Mutating a minibinder against a fungal cytidine deaminase

A tyrosine on one of the target's helices stood out at this site, with side chains from the binder's second and third helices gathered around it. The target was cytidine deaminase from Agaricomycetes, and the binder was a helical protein of 67 residues. Nothing here was measured: structures and outcomes were all computed.

Target sequence: MTLSSAERNSLIRAAFEAKDKTYSPYSHFPVGAALLALDGAIIQGCSVDNASYADTICAERVAIVKAVSDGITNFRGLAVTSNLFSAISPCGLCRQVLHEFCGPDMPILLVPGDYPSSDVKETTLGRLFPS

Starting binder: SNEDRKENLKVIRELFEKAKKLVKEGKKDSKEFKILVHKMFLIAKYAGGYKTVKKLEKEIEELLKNN

Modelled complex:
């Protein structure tokens, strides 16, 4: 399963847009994510800090929960970005939540915060969750 | 990738040095210190997972215990 150039660009733009909307007063570490549904809809999620870092809700998980709450449970792609100049991948909890709804071949775009200066890294959910 | 993970772990080390400096300056209760610690833990979750988080917990605990 592959993303078109238009789909890649839309996901990346949406992830950066989501990063600008985070609740990050405790960490100053905003993370943005965007999911592409099978029907072409894009669902954004932004990270939500908590006073306890352990209760922070990752951007990817926000996007999934929002999509599922709206009845969308099948996805074709995900983009994640942060302010770090290196790509970050979903944390373990987010990987588990993604695994519930997403196939192993689903492309995941890991977008450095200085994109386009640094290149996007494309991987799959299955590569992130080796059995 | 392994290279991205190593680079992100370096970021944690740089932030930890800043946190140590703040503690030496008597600022362990400051907003700045709390932000650094919070950020370090979130990056650890993304870059290193459980082991990295547990290691950082011990390091922060030791830093605060000694000051």
């Amino acid at each position: 399963m592959t993303l078109s150039s238009a789909e890649r660009n839309s996901l990346i733009r949406a992830a950066f847009e989501a990063k600008d909307k985070t609740y990050s007063p405790y960490s100053h570490f905003p993370v943005g994510a965007a999911l592409l549904a099978l029907d072409g809809a894009i669902i954004q999620g932004c990270s939500v800090d908590n006073a306890s870092y352990a209760d922070t809700i990752c951007a990817e998980r926000v996007a999934i929960v929002k999509a599922v709450s709206d009845g969308i449970t099948n996805f074709r792609g995900l983009a994640v970005t942060s302010n770090l100049f290196s790509a970050i991948s979903p944390c373990g909890l987010c990987r588990q939540v993604l695994h519930e709804f997403c196939g192993p071949d689903m492309p995941i775009l890991l977008v450095p915060g200085d994109y386009p200066s640094s290149d996007v890294k494309e991987t799959t959910l299955g590569r992130l969750f080796p059995s | 990738s392994n290279e991205d993970r190593k680079e992100n772990l370096k970021v944690i080390r740089e932030l930890f040095e800043k946190a140590k400096k703040l503690v030496k300056e008597g600022k362990k209760d400051s907003k700045e210190f709390k932000i650094l610690v919070h950020k370090m833990f979130l990056i650890a979750k993304y870059a290193g997972g459980y082991k990295t988080v547990k290691k950082l917990e011990k390091e922060i605990e030791e830093l605060l215990k000694n000051n």

That tyrosine was target Tyr53. Every mutation below was in the binder and was made on the current lead, initially the starting sequence.

1. E7N/H38L replaced Glu7, which rested on target Ser86, and His38, which packed on target Tyr26, Ser27, Ala51 and Tyr53 and hydrogen-bonded to the Asn50 backbone. If this pair were made, binding would probably be compromised. No reliable pose emerged. Leucine cannot reproduce histidine's hydrogen bond, but the two mutations could not be judged separately.

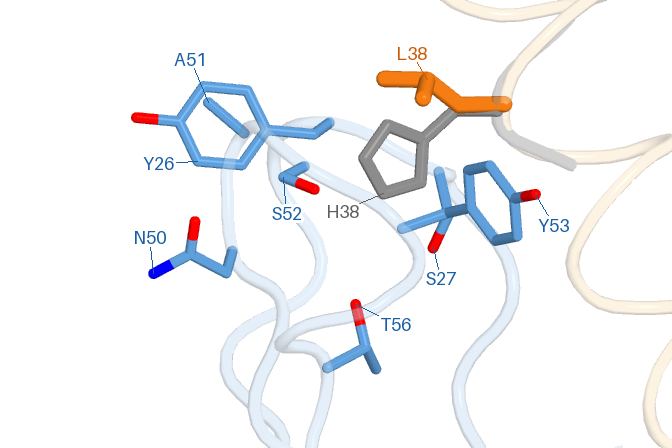
H38L near target Tyr26, Asn50 and Tyr53, with the old side chain gray, the new one orange and target residues blue. These views use one predicted model apiece and draw its polar contacts as dashes; the text goes by what most predictions agree on, which may be fewer bonds.

2. D4E/I35M/E57F changed three scattered contacts: Asp4's salt bridge with target Lys121, Ile35's packing on target His28 and Glu57's hydrogen bond to target Tyr53. In silico, affinity fell far below that of the current lead. The binder's placement was too uncertain to assign a cause.

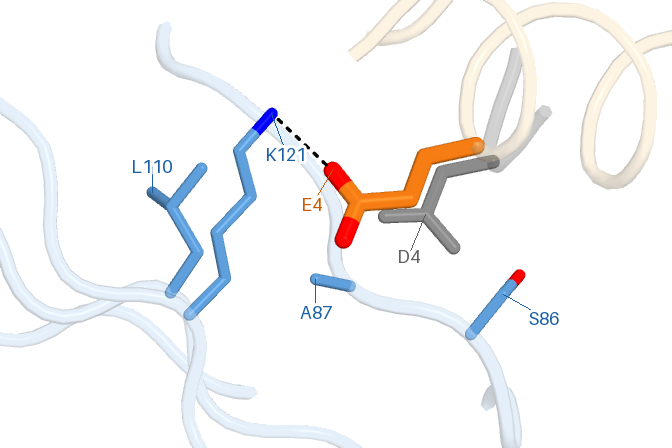
D4E beside target Ser86, Ala87, Leu110 and Lys121.

3. K34W/K45L/V53M altered Lys34, which grazed target Tyr26, Lys45, which lay on target Cys91, and Val53, which packed on target Tyr53. In a word, the prediction was worse. All three side chains became more hydrophobic, yet the complex had no dependable geometry from which to read a reason.

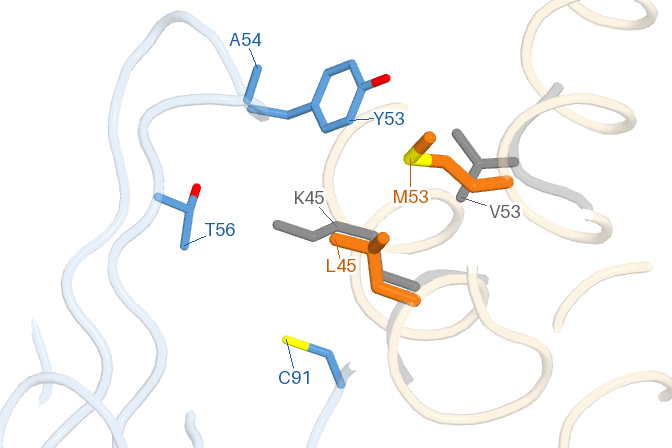
K45L and V53M with target Tyr53, Thr56 and Cys91.

4. H38A cut helix 2's histidine to a methyl group, removing the ring that lay among target Tyr26, Ser27, Ala51 and Tyr53. As for binding, it was predicted to be looser. Ala38 reached only Ser27. Binder Leu42 and Glu57 also lost Tyr53, and binder Asn8 lost target Ser86, suggesting that the polar ring helped seat the whole binder.

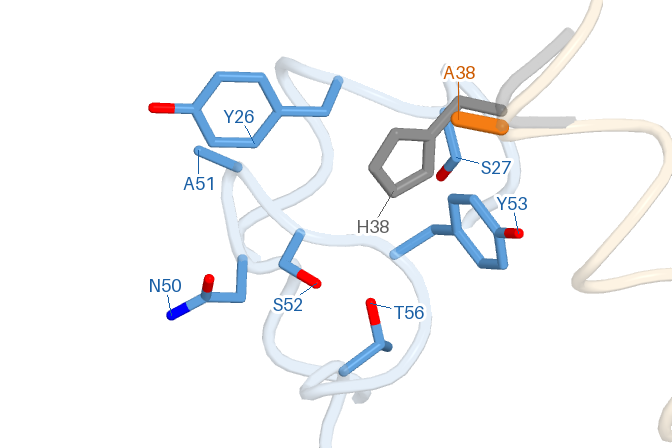
H38A among target Tyr26, Ser27, Asn50, Ala51 and Tyr53.

5. E7I/I35L/L42R changed Glu7 at target Ser86, Ile35 at target His28, and Leu42, which sat against target Ser27, Phe29, Tyr53 and Thr56. With these in place, the modelled target was engaged far worse than by the current lead. No trustworthy pose was found. A bulky arginine may have crowded this central position, though it was not isolated here.

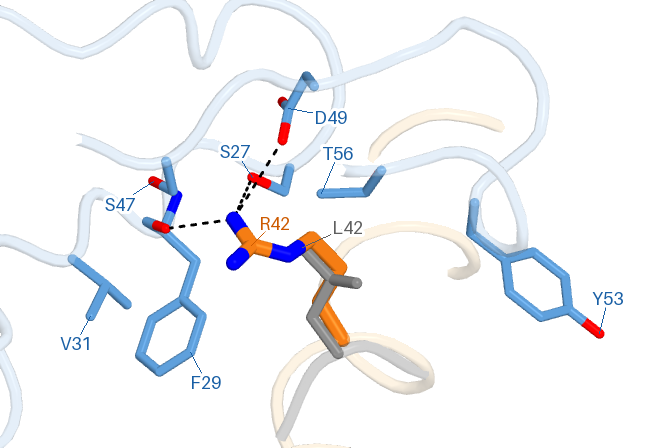
L42R with target Ser27, Phe29, Asp49 and Thr56.

6. F41L exchanged the helix 2 phenylalanine on target Tyr53 for a smaller aliphatic residue. Were it made, binding would probably improve, and this design became the current lead. Leu41 still packed on Tyr53, while binder Asp4 gained target Ala87 and binder Tyr46 gained target Cys91. The smaller side chain may have let the binder settle closer.

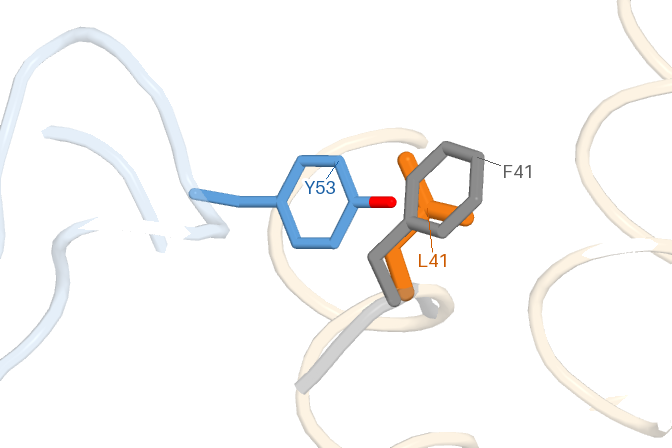
F41L beside target Tyr53.

7. I35Q put an amide in place of the helix 2 isoleucine that packed on target His28. Computed affinity declined relative to the current lead. Gln35 kept the packing and added a hydrogen bond to His28, so the contacts did not explain the decline. Perhaps that bond failed to repay the cost of stripping water from the amide.

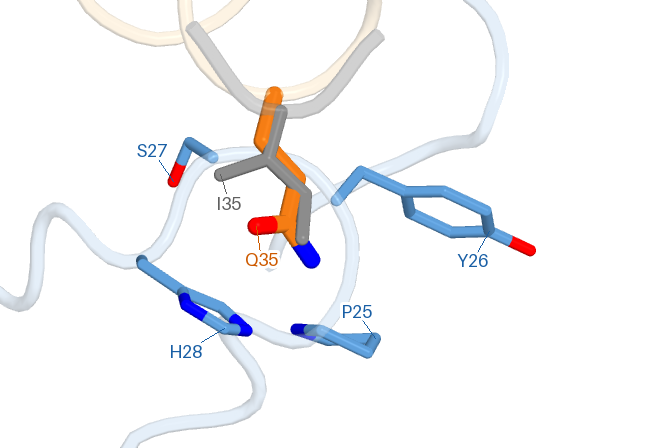
I35Q beside target Tyr26, Ser27 and His28.

8. I35M/L42M/I43V reshaped the hydrophobic face of helix 2, where Ile35 met target His28, Leu42 met target Ser27, Phe29, Tyr53 and Thr56, and Ile43 met target Phe29 and Leu84. The one-word forecast was worse. Met35 and Val43 kept their partners, but Met42 retained only Phe29 and Thr56, and binder His38 lost its bond to target Asn50. Gains elsewhere, including a hydrogen bond from binder Tyr46 to target Glu60, apparently did not compensate.

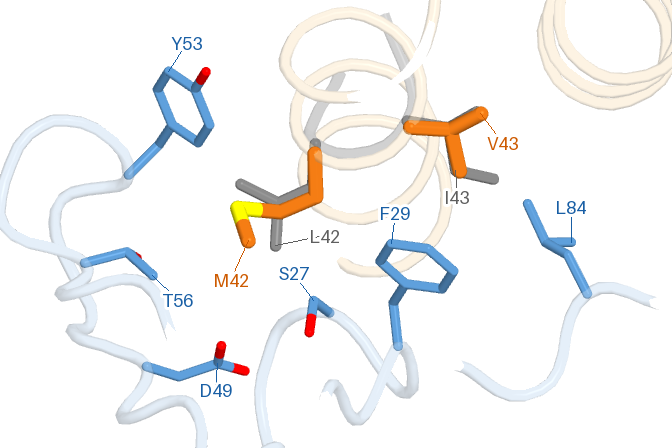
L42M and I43V with target Phe29, Thr56 and Leu84.

9. Y46G removed the helix 2 ring that packed on target Phe29, Cys58 and Cys91. Regarding this glycine variant, a looser hold was predicted. Gly46 made only a backbone hydrogen bond with target Gly92. Binder Lys45 found new partners, but binder Asn8 lost its bonds to target Ser86 and Ala87. The vacated pocket probably needed a large side chain.

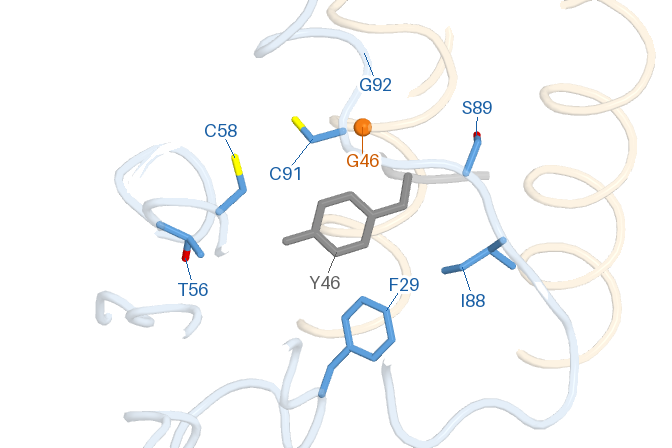
Y46G with target Phe29, Cys58, Cys91 and Gly92.

10. V11I/L42K enlarged Val11 of helix 1, which only brushed target Leu84, and put a charge at Leu42, beside target Ser27, Phe29, Tyr53 and Thr56. With both in place, predicted engagement was better, and this became the current lead. Ile11 packed on Leu84. Lys42 still lay against Ser27, Phe29 and Thr56, and added hydrogen bonds to target Ser27, Ser47 and the Phe29 backbone, plus a salt bridge with target Asp49. Its amine seemed to satisfy polar groups that leucine could not, although the credit belonged to the pair.

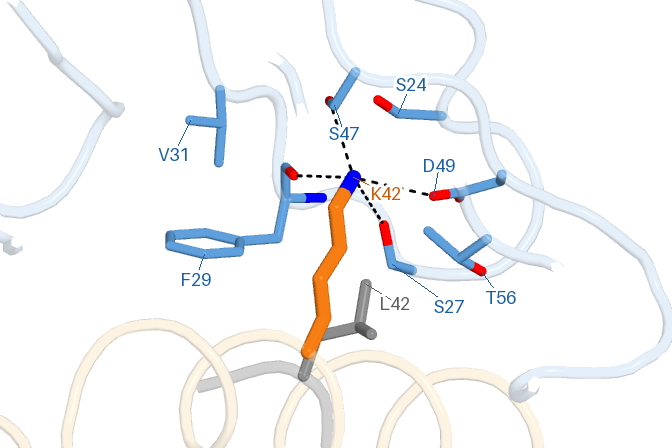
L42K among target Ser27, Phe29, Ser47 and Asp49.

11. K42R kept the positive charge while replacing the lysine bonded to target Ser27, Phe29, Ser47 and Asp49. This swap would probably weaken binding. Arg42 preserved the salt bridge but lost the Ser47 bond and the packing on Ser27, and binder Tyr46 left target Cys58. The broad guanidinium likely fitted less well than a compact amine.

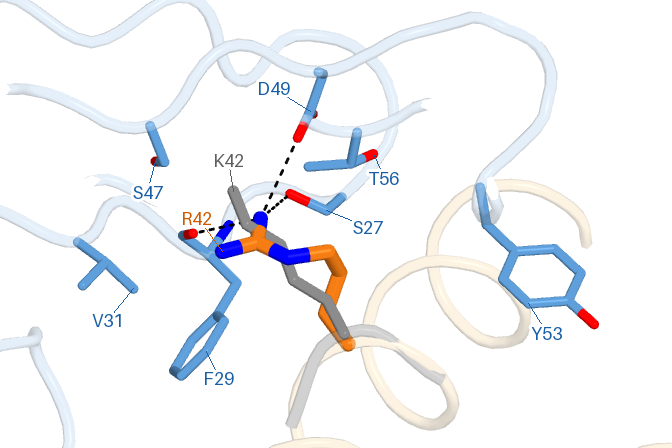
K42R among target Ser27, Phe29, Ser47 and Asp49.

12. K39M neutralized the helix 2 lysine that packed on target Ser27. In silico, affinity was on par with the current lead, which was retained. Met39 only skimmed target Ser27, His28 and Phe29. The charge appeared dispensable here.

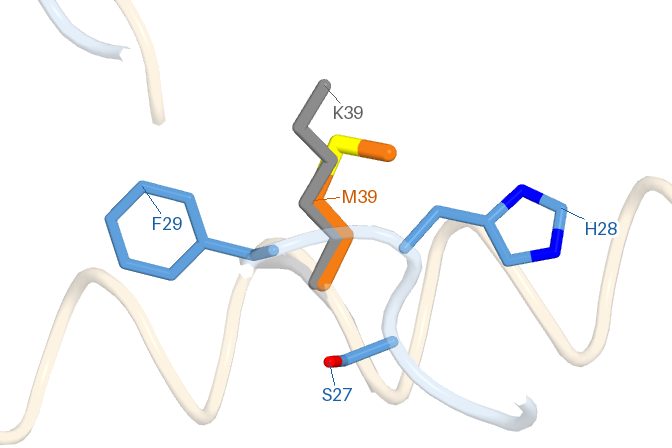
K39M near target Ser27, His28 and Phe29.

13. Y46F deleted the hydroxyl from Tyr46, which now packed on target Val31, Cys58, Ile88, Pro90 and Cys91 and hydrogen-bonded to the backbones of Ala59 and Ser89. Summed up in a word, the predicted result was worse. Phe46 kept the packing but neither hydrogen bond. The hydroxyl probably anchored the ring at Ala59, in turn positioning the binder's backbone against Ser89.

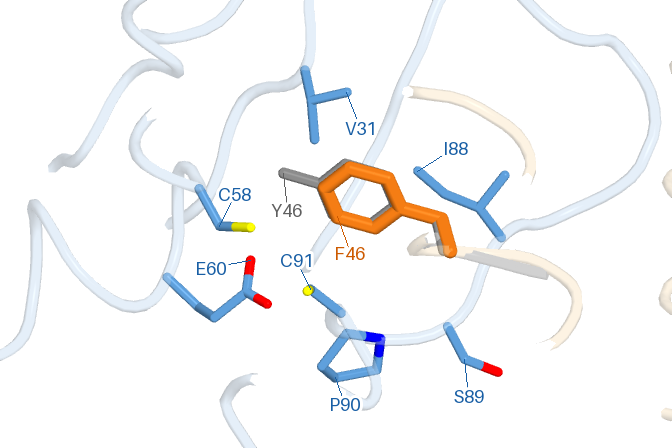
Y46F among target Val31, Cys58, Ile88, Pro90 and Cys91.

14. K31E/K39M reversed the charge of Lys31, which had no steady partner, and again replaced Lys39 at target Ser27. As to binding, the model put it level with the current lead, which stayed. Glu31 remained uninvolved, Met39 packed on Ser27, and the binder's Leu41 backbone gained a bond to target Tyr53. Neither charge seemed important.

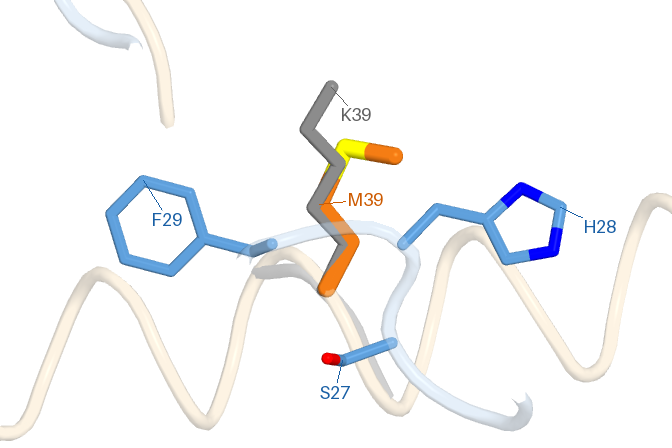
K39M alongside target Ser27, His28 and Phe29.

15. E57D shortened the helix 3 glutamate, by then only in glancing contact with target Tyr53. With it in place, the target was predicted to be engaged about as well as before, and the current lead stood. Asp57 had no steady contact, while the binder's Leu41 backbone bonded to Tyr53. There had presumably been little to lose.

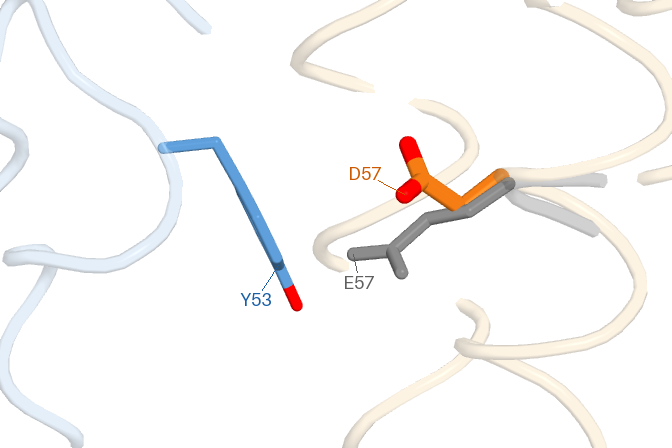
D57 in place of E57 (E57D), near target Tyr53.

16. E7R reversed the charge of the helix 1 glutamate resting on target Ser86. If made, it would probably leave binding about unchanged, and it was not carried forward. Arg7 also packed on Ser86, and binder Lys39 regained target Phe29. A long side chain of either charge seemed adequate.

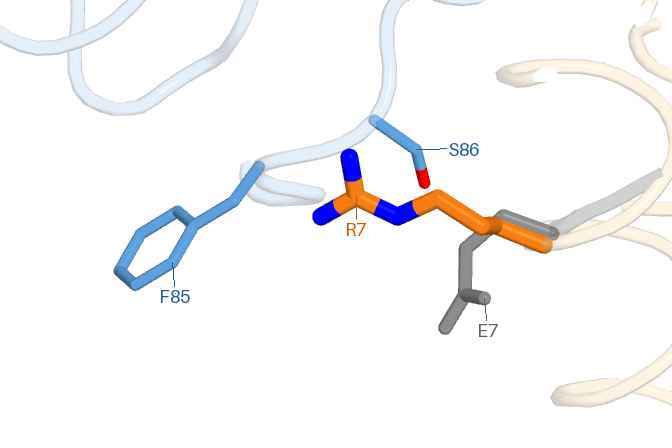
E7R beside target Phe85 and Ser86.

17. K39S shortened the lysine lying on target Ser27. Computed affinity dropped below that of the current lead. Ser39 still packed on Ser27 and added a hydrogen bond to its backbone, so the contacts offered no clear explanation. Since methionine was tolerated, length or helix-forming tendency may have mattered.

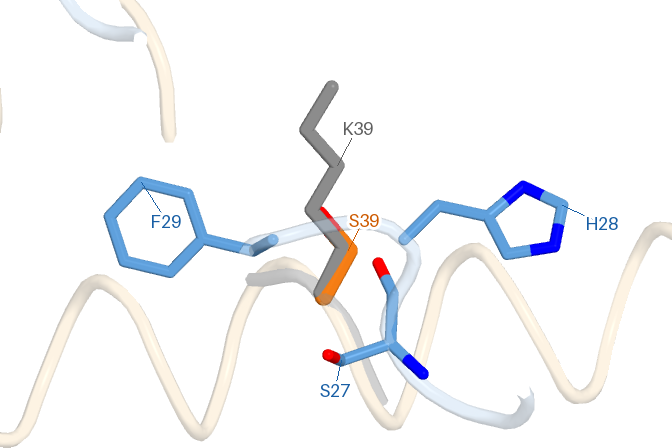
K39S near target Ser27, His28 and Phe29.

18. D4L replaced Asp4 in the N-terminal loop, which packed on target Ser86 and Ala87, hydrogen-bonded to the Ala87 backbone and paired with target Lys121. The prediction, in a word, was worse. Leu4 kept only the packing on Ala87. Losing the carboxylate's polar interactions was the likely cost.

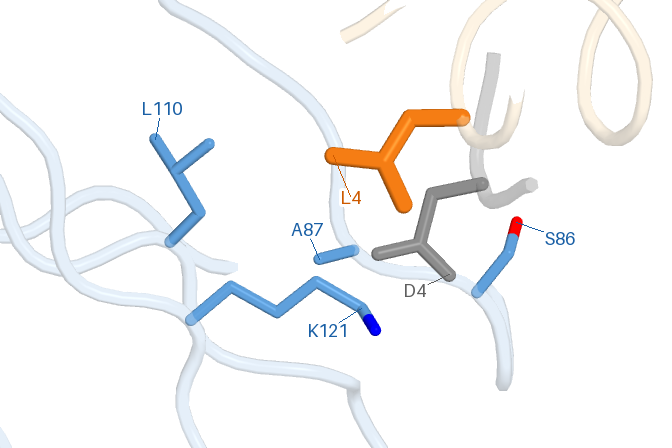
D4L beside target Ser86, Ala87 and Lys121.

19. S1G/E3P/K6E changed Ser1, which grazed target Leu110, along with Glu3 and Lys6, neither of which had a steady partner. For this trio, tighter binding was predicted, and it became the current lead. Pro3 packed on target Lys121, Gly1 brushed target Thr123, Arg127 and Leu128, and Glu6 stayed free. Binder Asn2 gained hydrogen bonds to target Ser89 and the Ala87 backbone. Proline may have organized the loop, but no mutation was tested alone.

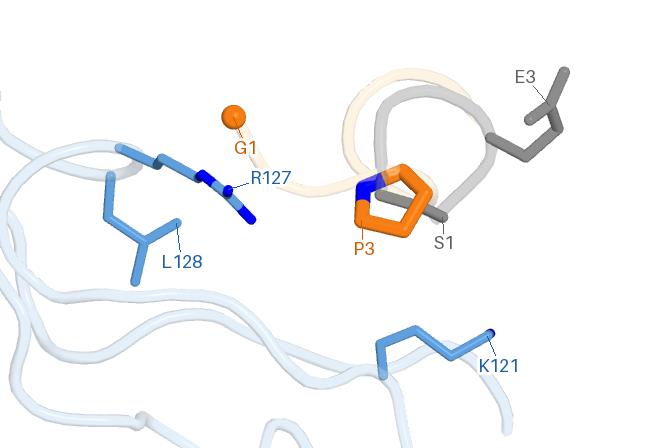
S1G and E3P near target Lys121, Arg127 and Leu128, with the old binder laid onto the new pose.

Design 19 was the best overall. It carried S1G/E3P/K6E/V11I/F41L/L42K and was predicted to bind far better than the start, with a confidently modelled interface.

Final binder: GNPDREENLKIIRELFEKAKKLVKEGKKDSKEFKILVHKMLKIAKYAGGYKTVKKLEKEIEELLKNN

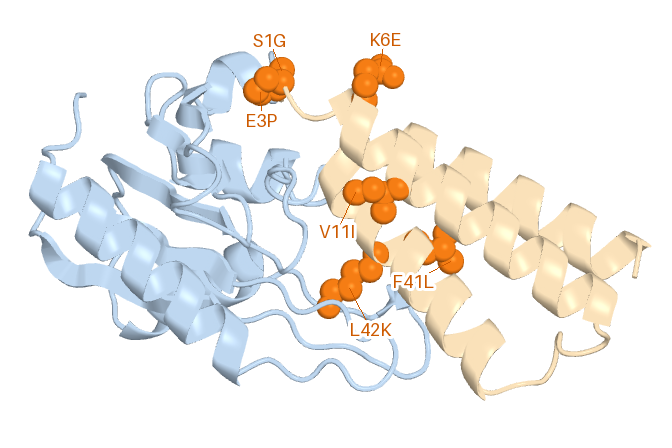
The whole final complex, with the target pale blue, the binder pale orange and side chains that differ from the start as orange spheres.

The predictions favored an interface centered on binder helix 2. Tyr46 supplied a ring for the pocket of target Val31, Cys58, Ile88, Pro90 and Cys91, and a hydroxyl for the Ala59 backbone. Lys42 supplied a compact cation for target Ser27, Ser47 and Asp49, and His38 a polar ring beside target Tyr26 and Tyr53. Around them, the favored design had aliphatic side chains: Leu41 on target Tyr53, Ile35 on His28, and Ile11 and Ile43 on Leu84. At the N-terminus, binder Asn2, Asp4 and Asn8 hydrogen-bonded to the target loop from Ser86 to Ser89, with Asp4 also pairing with Lys121.

Binder positions 7, 31, 39 and 57 tolerated the charge changes or shortening described above, except for serine at 39. The predictions argued against shrinking His38 or Tyr46, removing the Tyr46 hydroxyl or the Asp4 carboxylate, and placing arginine at 42 or glutamine at 35. An added hydrogen bond did not by itself make a better design.